# Substitutions in a minibinder against Enterococcus phage tail assembly chaperone G

The target, tail assembly chaperone G: MLKEENGELRLEITGKNNKPKIYIQRKVPLRKAIEYTDGVIALHEDAKKAGLPGTNERDLLDYQVRFIANLFDDDDVTAELLYENLDTNERKFIEDIIIYRVLGNLREESDQSEFPK

The starting binder, 93 residues long: SERKLAFALDVYSEIEELAKGYPKIREKVRRVREFLEKNPEAFARNAFDFIFYAQRLVYRLRRLAGGDPNAAQSLNGALYDIARLSKMVDESQ

Folding the sequences together gives this model.
């Protein structure tokens, strides 16, 4: 289970011998937003060179999952660990971590909010 | 440079076209594009507010597209263009 509590990103999984293991990521340095942006541009460049409008969903998801795993500063947290321990309904949460935690976007409380004030 | 504003307008126009099947979101995109056209200095002042809003709308469109691989791939093209705009804004600081 991957969740955000009190500003921390927490990964809670069943570890060896059925014991729970918790990984915590506390702070995302500003450099990570730059790294994600550079990496996602490079990812889409190959698709653009092939005449496609963008990369496919599988490649984008894989990049996002790998990036999130690397946030944890723990060699045990890999993309494979996330793929094996996250439910398919957690895909939205993967995207939310990128948007709001890595890139610093603000969460909206309502769809009815107008952008220009 | 005025090139950043022109690219931001191009990004919003691209999202507006991609949102043609989702009138509520398309209206939100159109409203921001028209605001930027009428208030060109707003982008220079608050560039990341417009970039972040575009990101949220494209991700919402991707979720509404329901796994259609062609629609998702086109929407990922918009994410690429947003990332390029973000990089242009960062490099100008």
């Amino acid at each position: 289970m991957l969740k955000e509590e009190n500003g921390e990103l927490r990964l809670e999984i069943t570890g060896k011998n059925n014991k729970p293991k918790i990984y915590i990521q506390r702070k995302v340095p500003l450099r990570k937003a730059i790294e994600y942006t550079d990496g996602v541009i490079a990812l889409h460049e190959d698709a653009k060179k092939a005449g496609l409008p963008g990369t496919n969903e599988r490649d984008l998801l894989d990049y996002q999952v790998r990036f999130i795993a690397n946030l944890f500063d723990d060699d045990d947290v890999t993309a494979e660990l996330l793929y094996e321990n996250l439910d398919t309904n957690e895909r939205k949460f993967i995207e939310d971590i990128i948007i709001y935690r890595v890139l610093g976007n603000l969460r909206e409380e309502s769809d009815q909010s107008e952008f220009p004030k | 440079s005025e090139r950043k504003l022109a690219f931001a307008l191009d990004v919003y126009s691209e999202i507006e076209e991609l949102a043609k099947g989702y009138p509520k979101i398309r209206e939100k995109v159109r409203r921001v594009r028209e605001f930027l056209e009428k208030n060109p200095e707003a982008f220079a002042r608050n560039a990341f507010d417009f970039i972040f809003y575009a990101q949220r709308l494209v991700y919402r469109l991707r979720r509404l597209a329901g796994g259609d691989p062609n629609a998702a791939q086109s929407l990922n093209g918009a994410l690429y263009d947003i990332a390029r705009l973000s990089k242009m804004v960062d490099e100008s600081q």

The site on the target combines a helical face running from I34 to K48, a loop around P53, a region with acidic E57, E95 and D96 and hydrophobic I99, and a tail carrying F115. The binder meets it with helices 2, 4 and 5.

All structures and binding outcomes here are computed predictions, not measurements. Each mutant is built from and compared with the reference, the best design so far.

## 1. R31→K/R62→L/L79→F

Binder R31 forms a salt bridge with target E114, R62 bridges target E57 and E95, and L79 grazes target L60. Is this mutant a predicted gain, loss or neutral change for binding?

Prediction: Loss. No reliable pose emerges. Leucine cannot replace R62's salt bridges, a plausible cause, though the three substitutions are not separated.

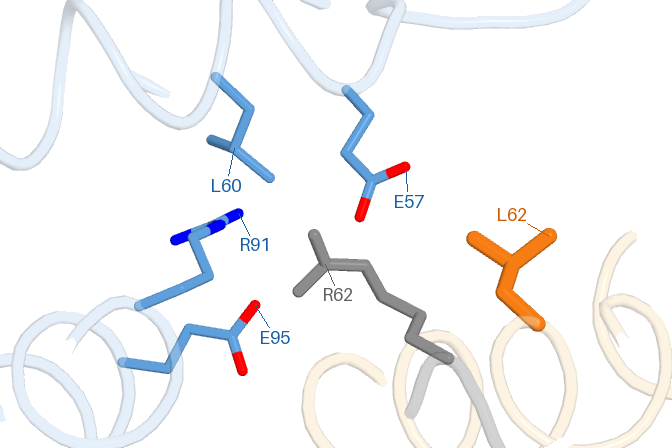
R62→L, with the old side chain gray, the new one orange, and target E57, L60, R91 and E95 blue. Each close-up shows one of several predicted models, with close polar atoms joined by dashes; the text counts only contacts that most of the models share.

## 2. K24→R/R31→Y/R63→F

Binder K24 has no lasting contact, R31 pairs with target E114, and R63 bridges target E95 and D96 while lying against positive K92. How would you describe the predicted impact on binding?

Prediction: Strongly negative, most likely. The binder cannot be placed with confidence. Losing salt bridges probably outweighs any relief from repulsion by target K92.

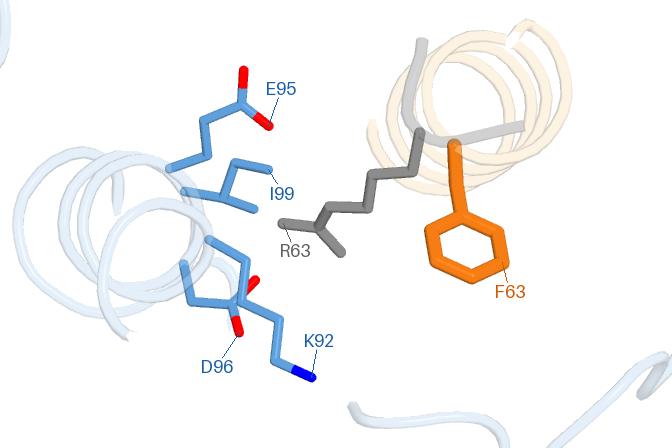
R63→F beside target K92, E95, D96 and I99.

## 3. D49→Q/V58→L/R84→A

Binder R84 rests on target I41, while D49 and V58 lack steady contacts. Is this mutant predicted to bind more strongly?

Prediction: No, it appears to bind far more weakly, with no dependable pose. Alanine may be too short to cover target I41, or the other substitutions may disturb helix 4.

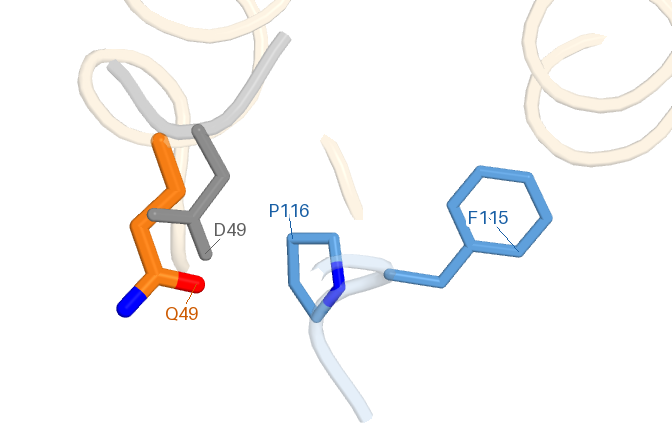
D49→Q with target F115 and P116.

## 4. F50→L/A83→W

Binder F50 lies against target F115, and A83 against target I41. Does this pair sacrifice predicted binding strength?

Prediction: Yes, strength is sacrificed. The complex is left uncertain. Tryptophan may crowd a space suited to alanine, and leucine gives up an aromatic contact.

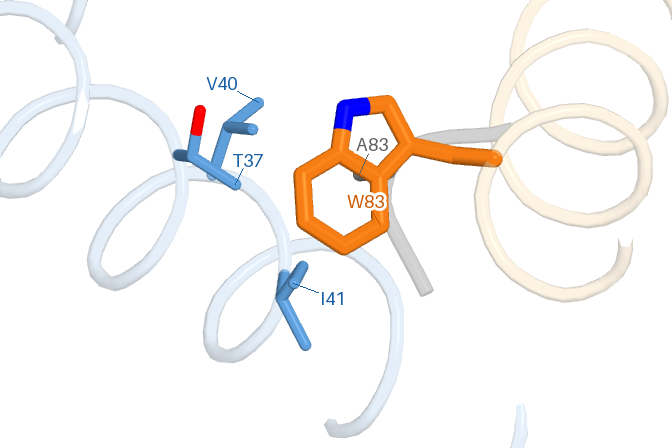
A83→W beside target T37, V40 and I41.

## 5. Q55→E/R63→F

In helix 4, Q55 hydrogen-bonds to target N105, and R63 pairs with target E95 and D96. Would you label the expected change in binding gain, loss or neutral?

Prediction: A large loss. No convincing pose is found. Removing a positive charge and adding a negative one probably suits this acidic region poorly.

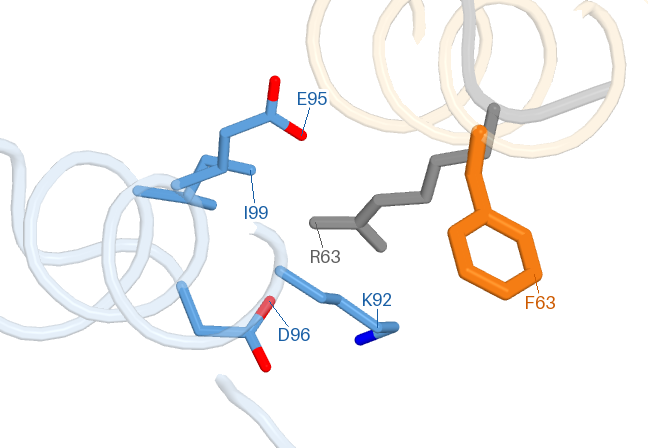
R63→F near target K92, E95 and D96.

## 6. Q55→E/L79→M

Binder Q55 hydrogen-bonds to target N105, and L79 only brushes target L60. What impact on binding would you expect?

Prediction: Strongly negative, most likely. The binder's placement is unresolved. Both mutants carrying Q55→E fare badly, hinting that the neutral amide matters, but neither tests it alone.

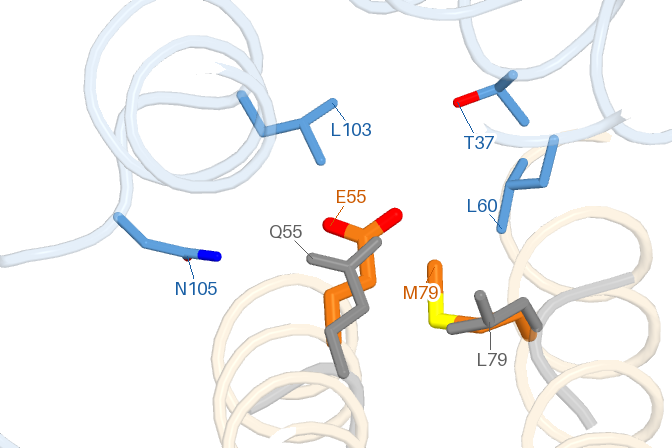
Q55→E/L79→M with target T37, L60, L103 and N105.

## 7. R56→H/Y59→D/L79→Y

Binder R56 hydrogen-bonds to target N105, and L79 skims target L60. Binder Y59 hydrogen-bonds to target Q64 and covers E95 and I99. Is stronger binding predicted?

Prediction: No, it appears much weaker, without a trustworthy pose. Aspartate removes a ring and puts negative charge near target E95, which may contribute.

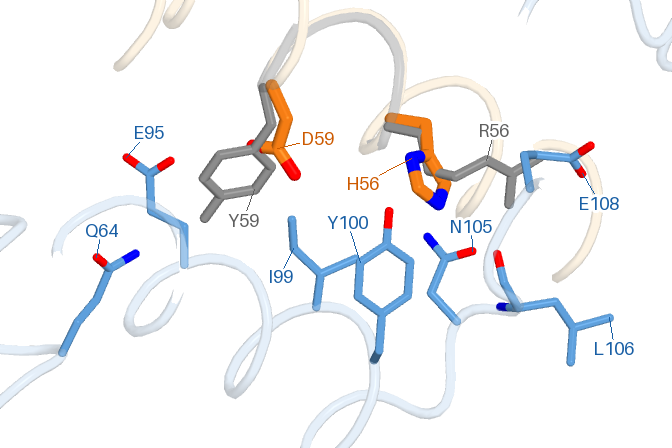
R56→H/Y59→D laid onto the earlier pose, with target Q64, E95, I99 and N105.

## 8. A72→L/K87→R

In helix 5, A72 touches target E57, while K87 forms a salt bridge with target D38 and leans on I41. Does this pair sacrifice predicted strength?

Prediction: No, strength improves greatly. L72 and R87 keep the same partners, and binder F35 now meets target K117. Leucine may bury more surface and arginine may pair better with the carboxylate, but neither earns the credit alone. Both carry forward in the new reference.

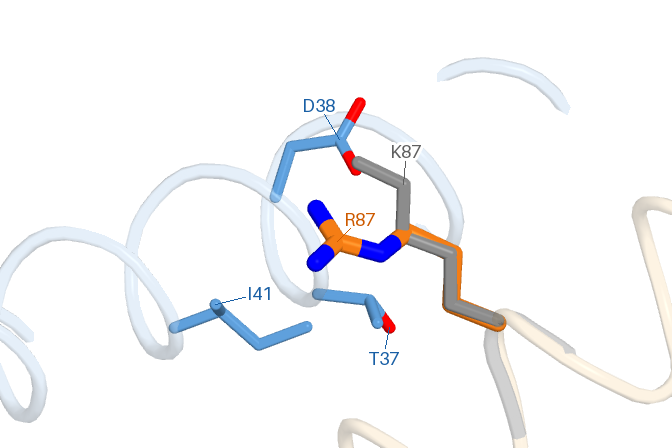
K87→R beside target T37, D38 and I41.

## 9. F52→Y/R60→L/Y80→R

Binder F52 contacts target G104 and N105, and R60 bridges target D111. Binder Y80 lies across target I41, H44, E45 and K48. Is the predicted binding change a gain, a loss or neutral?

Prediction: A large loss. The binder shifts, Y52 meets target L103, and neither L60 nor R80 holds a contact. Losing both a salt bridge and broad ring packing could explain the move.

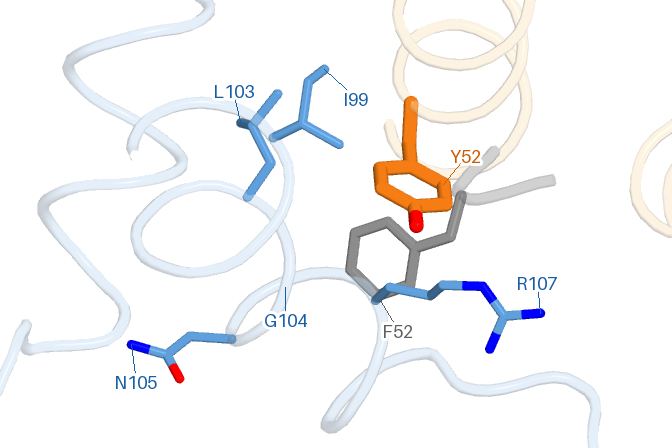
F52→Y with target L103, G104 and N105.

## 10. Y59→V/L72→A

Binder Y59 engages target Q64, E95 and I99, and L72 rests against target E57. How would you describe the expected effect on binding?

Prediction: Strongly negative, most likely. No clear pose remains. Since the starting design docks with A72, suspicion falls on valine, which lacks tyrosine's reach and hydroxyl.

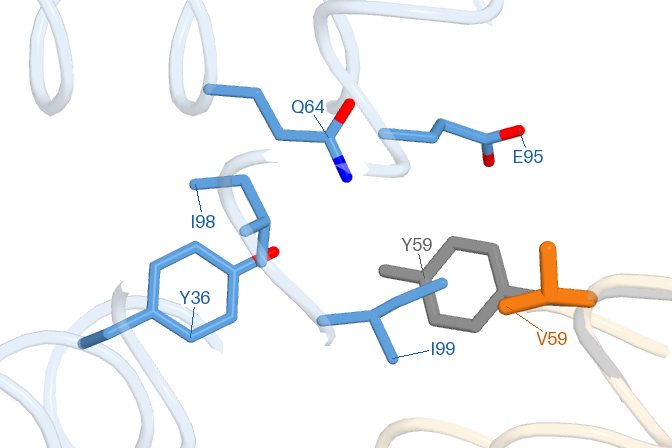
Y59→V near target Q64, E95 and I99.

## 11. R31→K/R84→L/R87→F

Binder R31 has no steady partner in this reference. R84 and R87 both touch target I41, and R87 bridges target D38. Is this mutant predicted to bind more strongly?

Prediction: No, it appears to bind far more weakly. The pose changes, and none of the new side chains holds the target. The lost charge pair may have helped position helix 5.

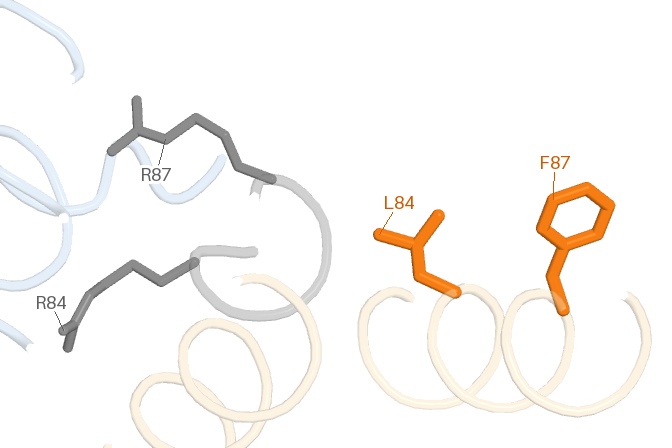
R84→L/R87→F, with the old binder laid onto the new pose and no target residue near enough to draw.

## 12. V32→I/L72→R/R87→M

Binder V32 touches target F115, L72 touches target E57, and R87 pairs with target D38. Do these substitutions sacrifice predicted strength?

Prediction: Yes, strength is sacrificed. R72 gains a salt bridge with target E57, but M87 merely rests against target D38 and I41, and I32 grazes target P116. Binder F52 also changes partners. The new bridge apparently cannot offset the other changes.

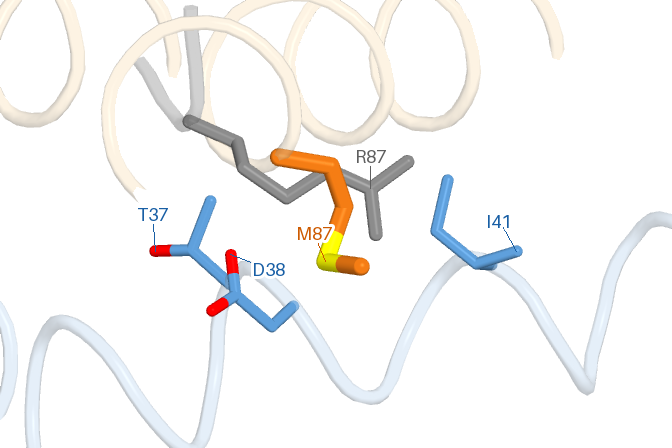
R87→M beside target T37, D38 and I41.

## 13. F50→A/L72→P/Q73→A

Binder F50 contacts target F115, and L72 contacts target E57. Binder Q73 touches target P53 and hydrogen-bonds to the G54 backbone. Is binding predicted to show a gain, a loss or no change?

Prediction: A large loss. No credible pose results. Proline may distort helix 5, while the alanines remove packing surface and a hydrogen-bonding group.

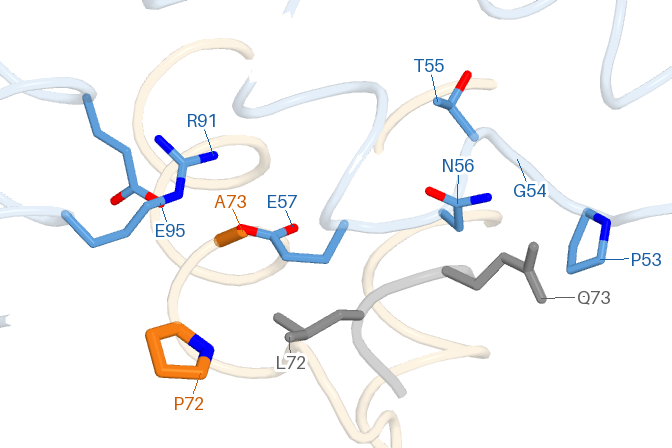
L72→P/Q73→A laid onto the earlier pose, with target P53, G54 and E57.

## 14. R56→A/R63→Y

Binder R56 hydrogen-bonds to target N105, and R63 bridges target E95 and D96. What is the expected impact on binding?

Prediction: Strongly negative, most likely. In an altered pose, A56 scarcely reaches target I99, and Y63 lies against target K92, hydrogen-bonding to its backbone. As with phenylalanine, an aromatic ring seems a poor exchange for R63's charge, although neither is tested alone.

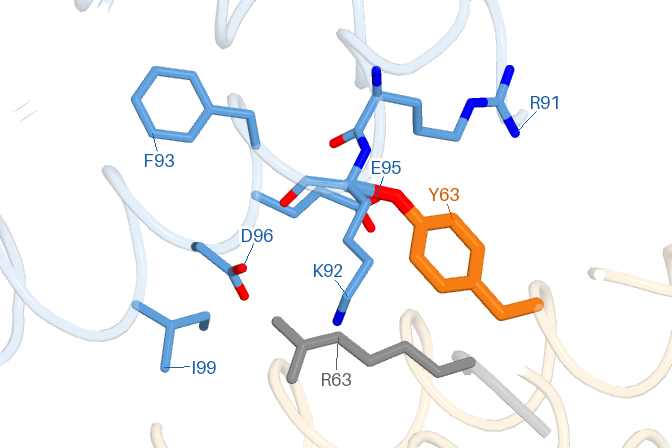
R63→Y with target K92, E95, D96 and I99.

## 15. F50→Y/S86→T/D90→L

Binder F50 sits against target F115, while S86 and D90 in helix 5 have no stable contacts. Is this mutant predicted to bind more strongly?

Prediction: Yes, it appears to bind more strongly. Y50 meets target P116, T86 meets target T37, and L90 meets target I34. Binder F48 gains target L106, and F52 trades target N105 for I99 and Y100. Broader hydrophobic contact is the likely shared benefit. All three substitutions carry forward in the new reference.

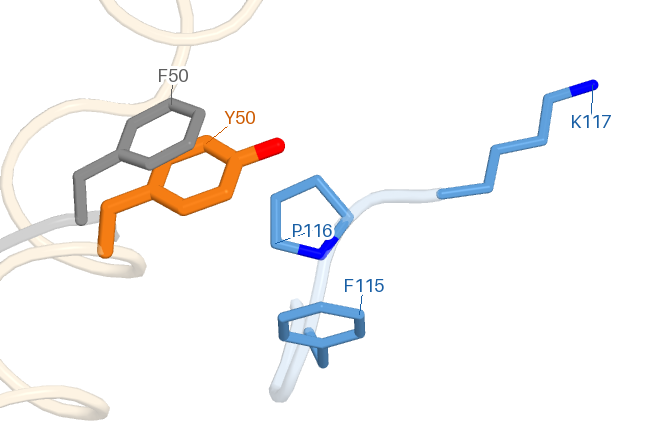
F50→Y beside target F115, P116 and K117.

## 16. F35→V/Y80→W/T86→I

Binder F35 touches target K117, and T86 touches target T37. Binder Y80 covers target I41, H44 and E45, hydrogen-bonding to E45. Does this mutant sacrifice predicted strength?

Prediction: Yes, strength is sacrificed. V35 meets target P116, I86 adds target L106, and W80 covers target I41, H44 and K48. Losing the hydrogen bond to target E45 may cost more than the new contacts return.

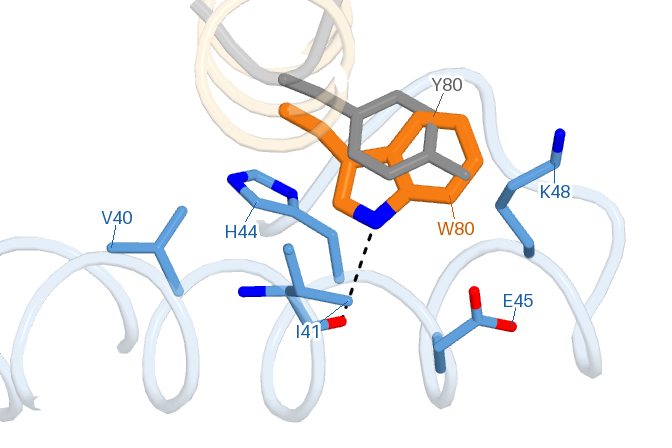
Y80→W with target I41, H44, E45 and K48.

## 17. K4→I/L9→R

Binder K4 and L9 sit in helix 1, with no regular target contact. Would you label the predicted binding change gain, loss or neutral?

Prediction: A large loss. Neither new residue engages the target, so direct contacts do not explain it. Binder F35 loses target K117, and F52 loses target I99 and Y100, perhaps because the binder's own packing is disturbed.

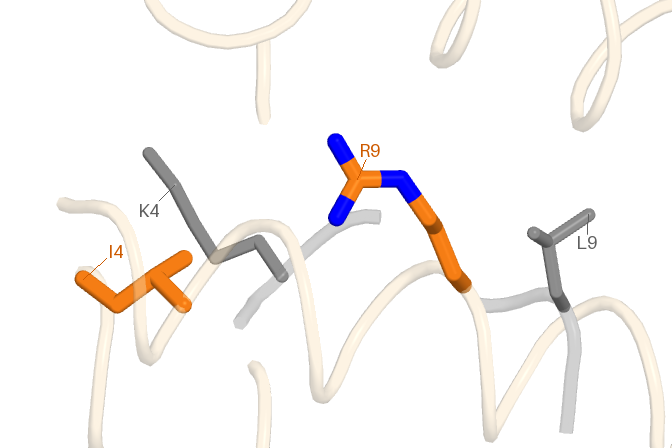
K4→I/L9→R, with no target residue near enough to draw.

## 18. F35→N/Y80→T

Binder F35 leans on target K117, and Y80 spans target I41, H44 and E45. How would you describe the predicted impact on binding?

Prediction: Negative, most likely. N35 retains its partner and T80 keeps target I41 and H44, but threonine seems too short to reach E45. Binder F48 and F52 also lose hydrophobic contacts.

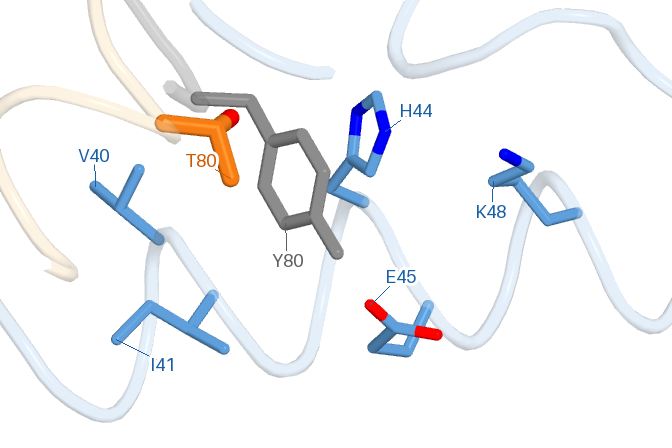
Y80→T beside target I41, H44 and E45.

## 19. N46→E/D49→N/Y80→R

Binder N46, in a loop, has no steady partner, D49 brushes target R107, and Y80 covers target I41, H44 and E45. Is stronger binding predicted?

Prediction: No, it appears far weaker. N49 touches target F115. R80 keeps target H44 and bridges E45, but leaves I41 and sits near positive K48. That repulsion, along with hydrophobic contacts lost by binder F48 and F52, may outweigh the bridge.

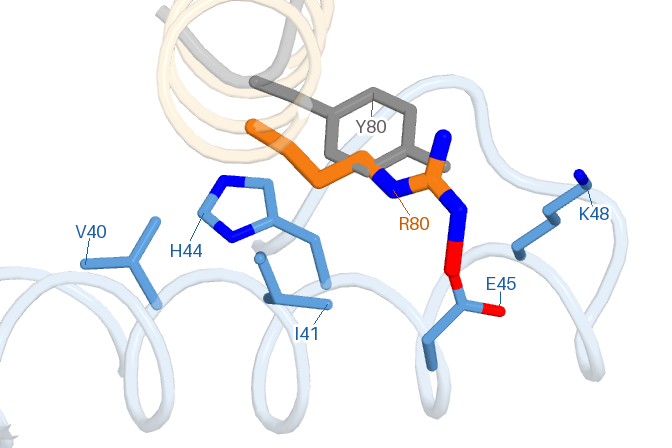
Y80→R with target I41, H44, E45 and K48.

## What this target wants from a binder

The best design carries F50→Y/A72→L/S86→T/K87→R/D90→L and is predicted to bind far more strongly than the start, with a confidently modelled interface.

Its sequence: SERKLAFALDVYSEIEELAKGYPKIREKVRRVREFLEKNPEAFARNAFDYIFYAQRLVYRLRRLAGGDPNALQSLNGALYDIARLTRMVLESQ

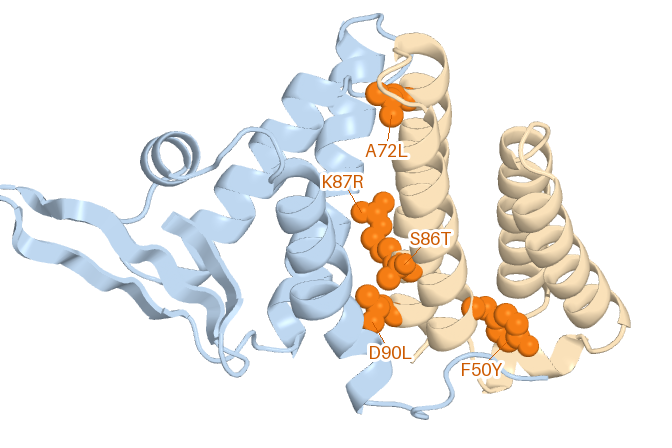
The final complex, with the target pale blue, the binder pale orange, and side chains that differ from the start as orange spheres.

On binder helix 4, the predictions favor arginines at 62 and 63 facing target E57, E95 and D96, and tyrosine at 59 reaching target Q64 and I99. Aromatic F48 and F52 cover target L106, I99 and Y100, while binder V32, F35, Y50 and Y53 hold the target's tail.

On helix 5, they favor leucine at 72, tyrosine at 80 for both packing and a hydrogen bond, a small residue at 83, and arginine at 87 opposite target D38. Threonine at 86 and leucine at 90 extend the interface to target T37 and I34.

The predictions disfavor trading salt-bridging arginines for uncharged side chains, replacing Y59 or Y80, adding acids at 55 or 59, putting proline in helix 5, and assuming that positions away from the interface are free to change. Because every mutant combines substitutions, each single-position preference remains an inference.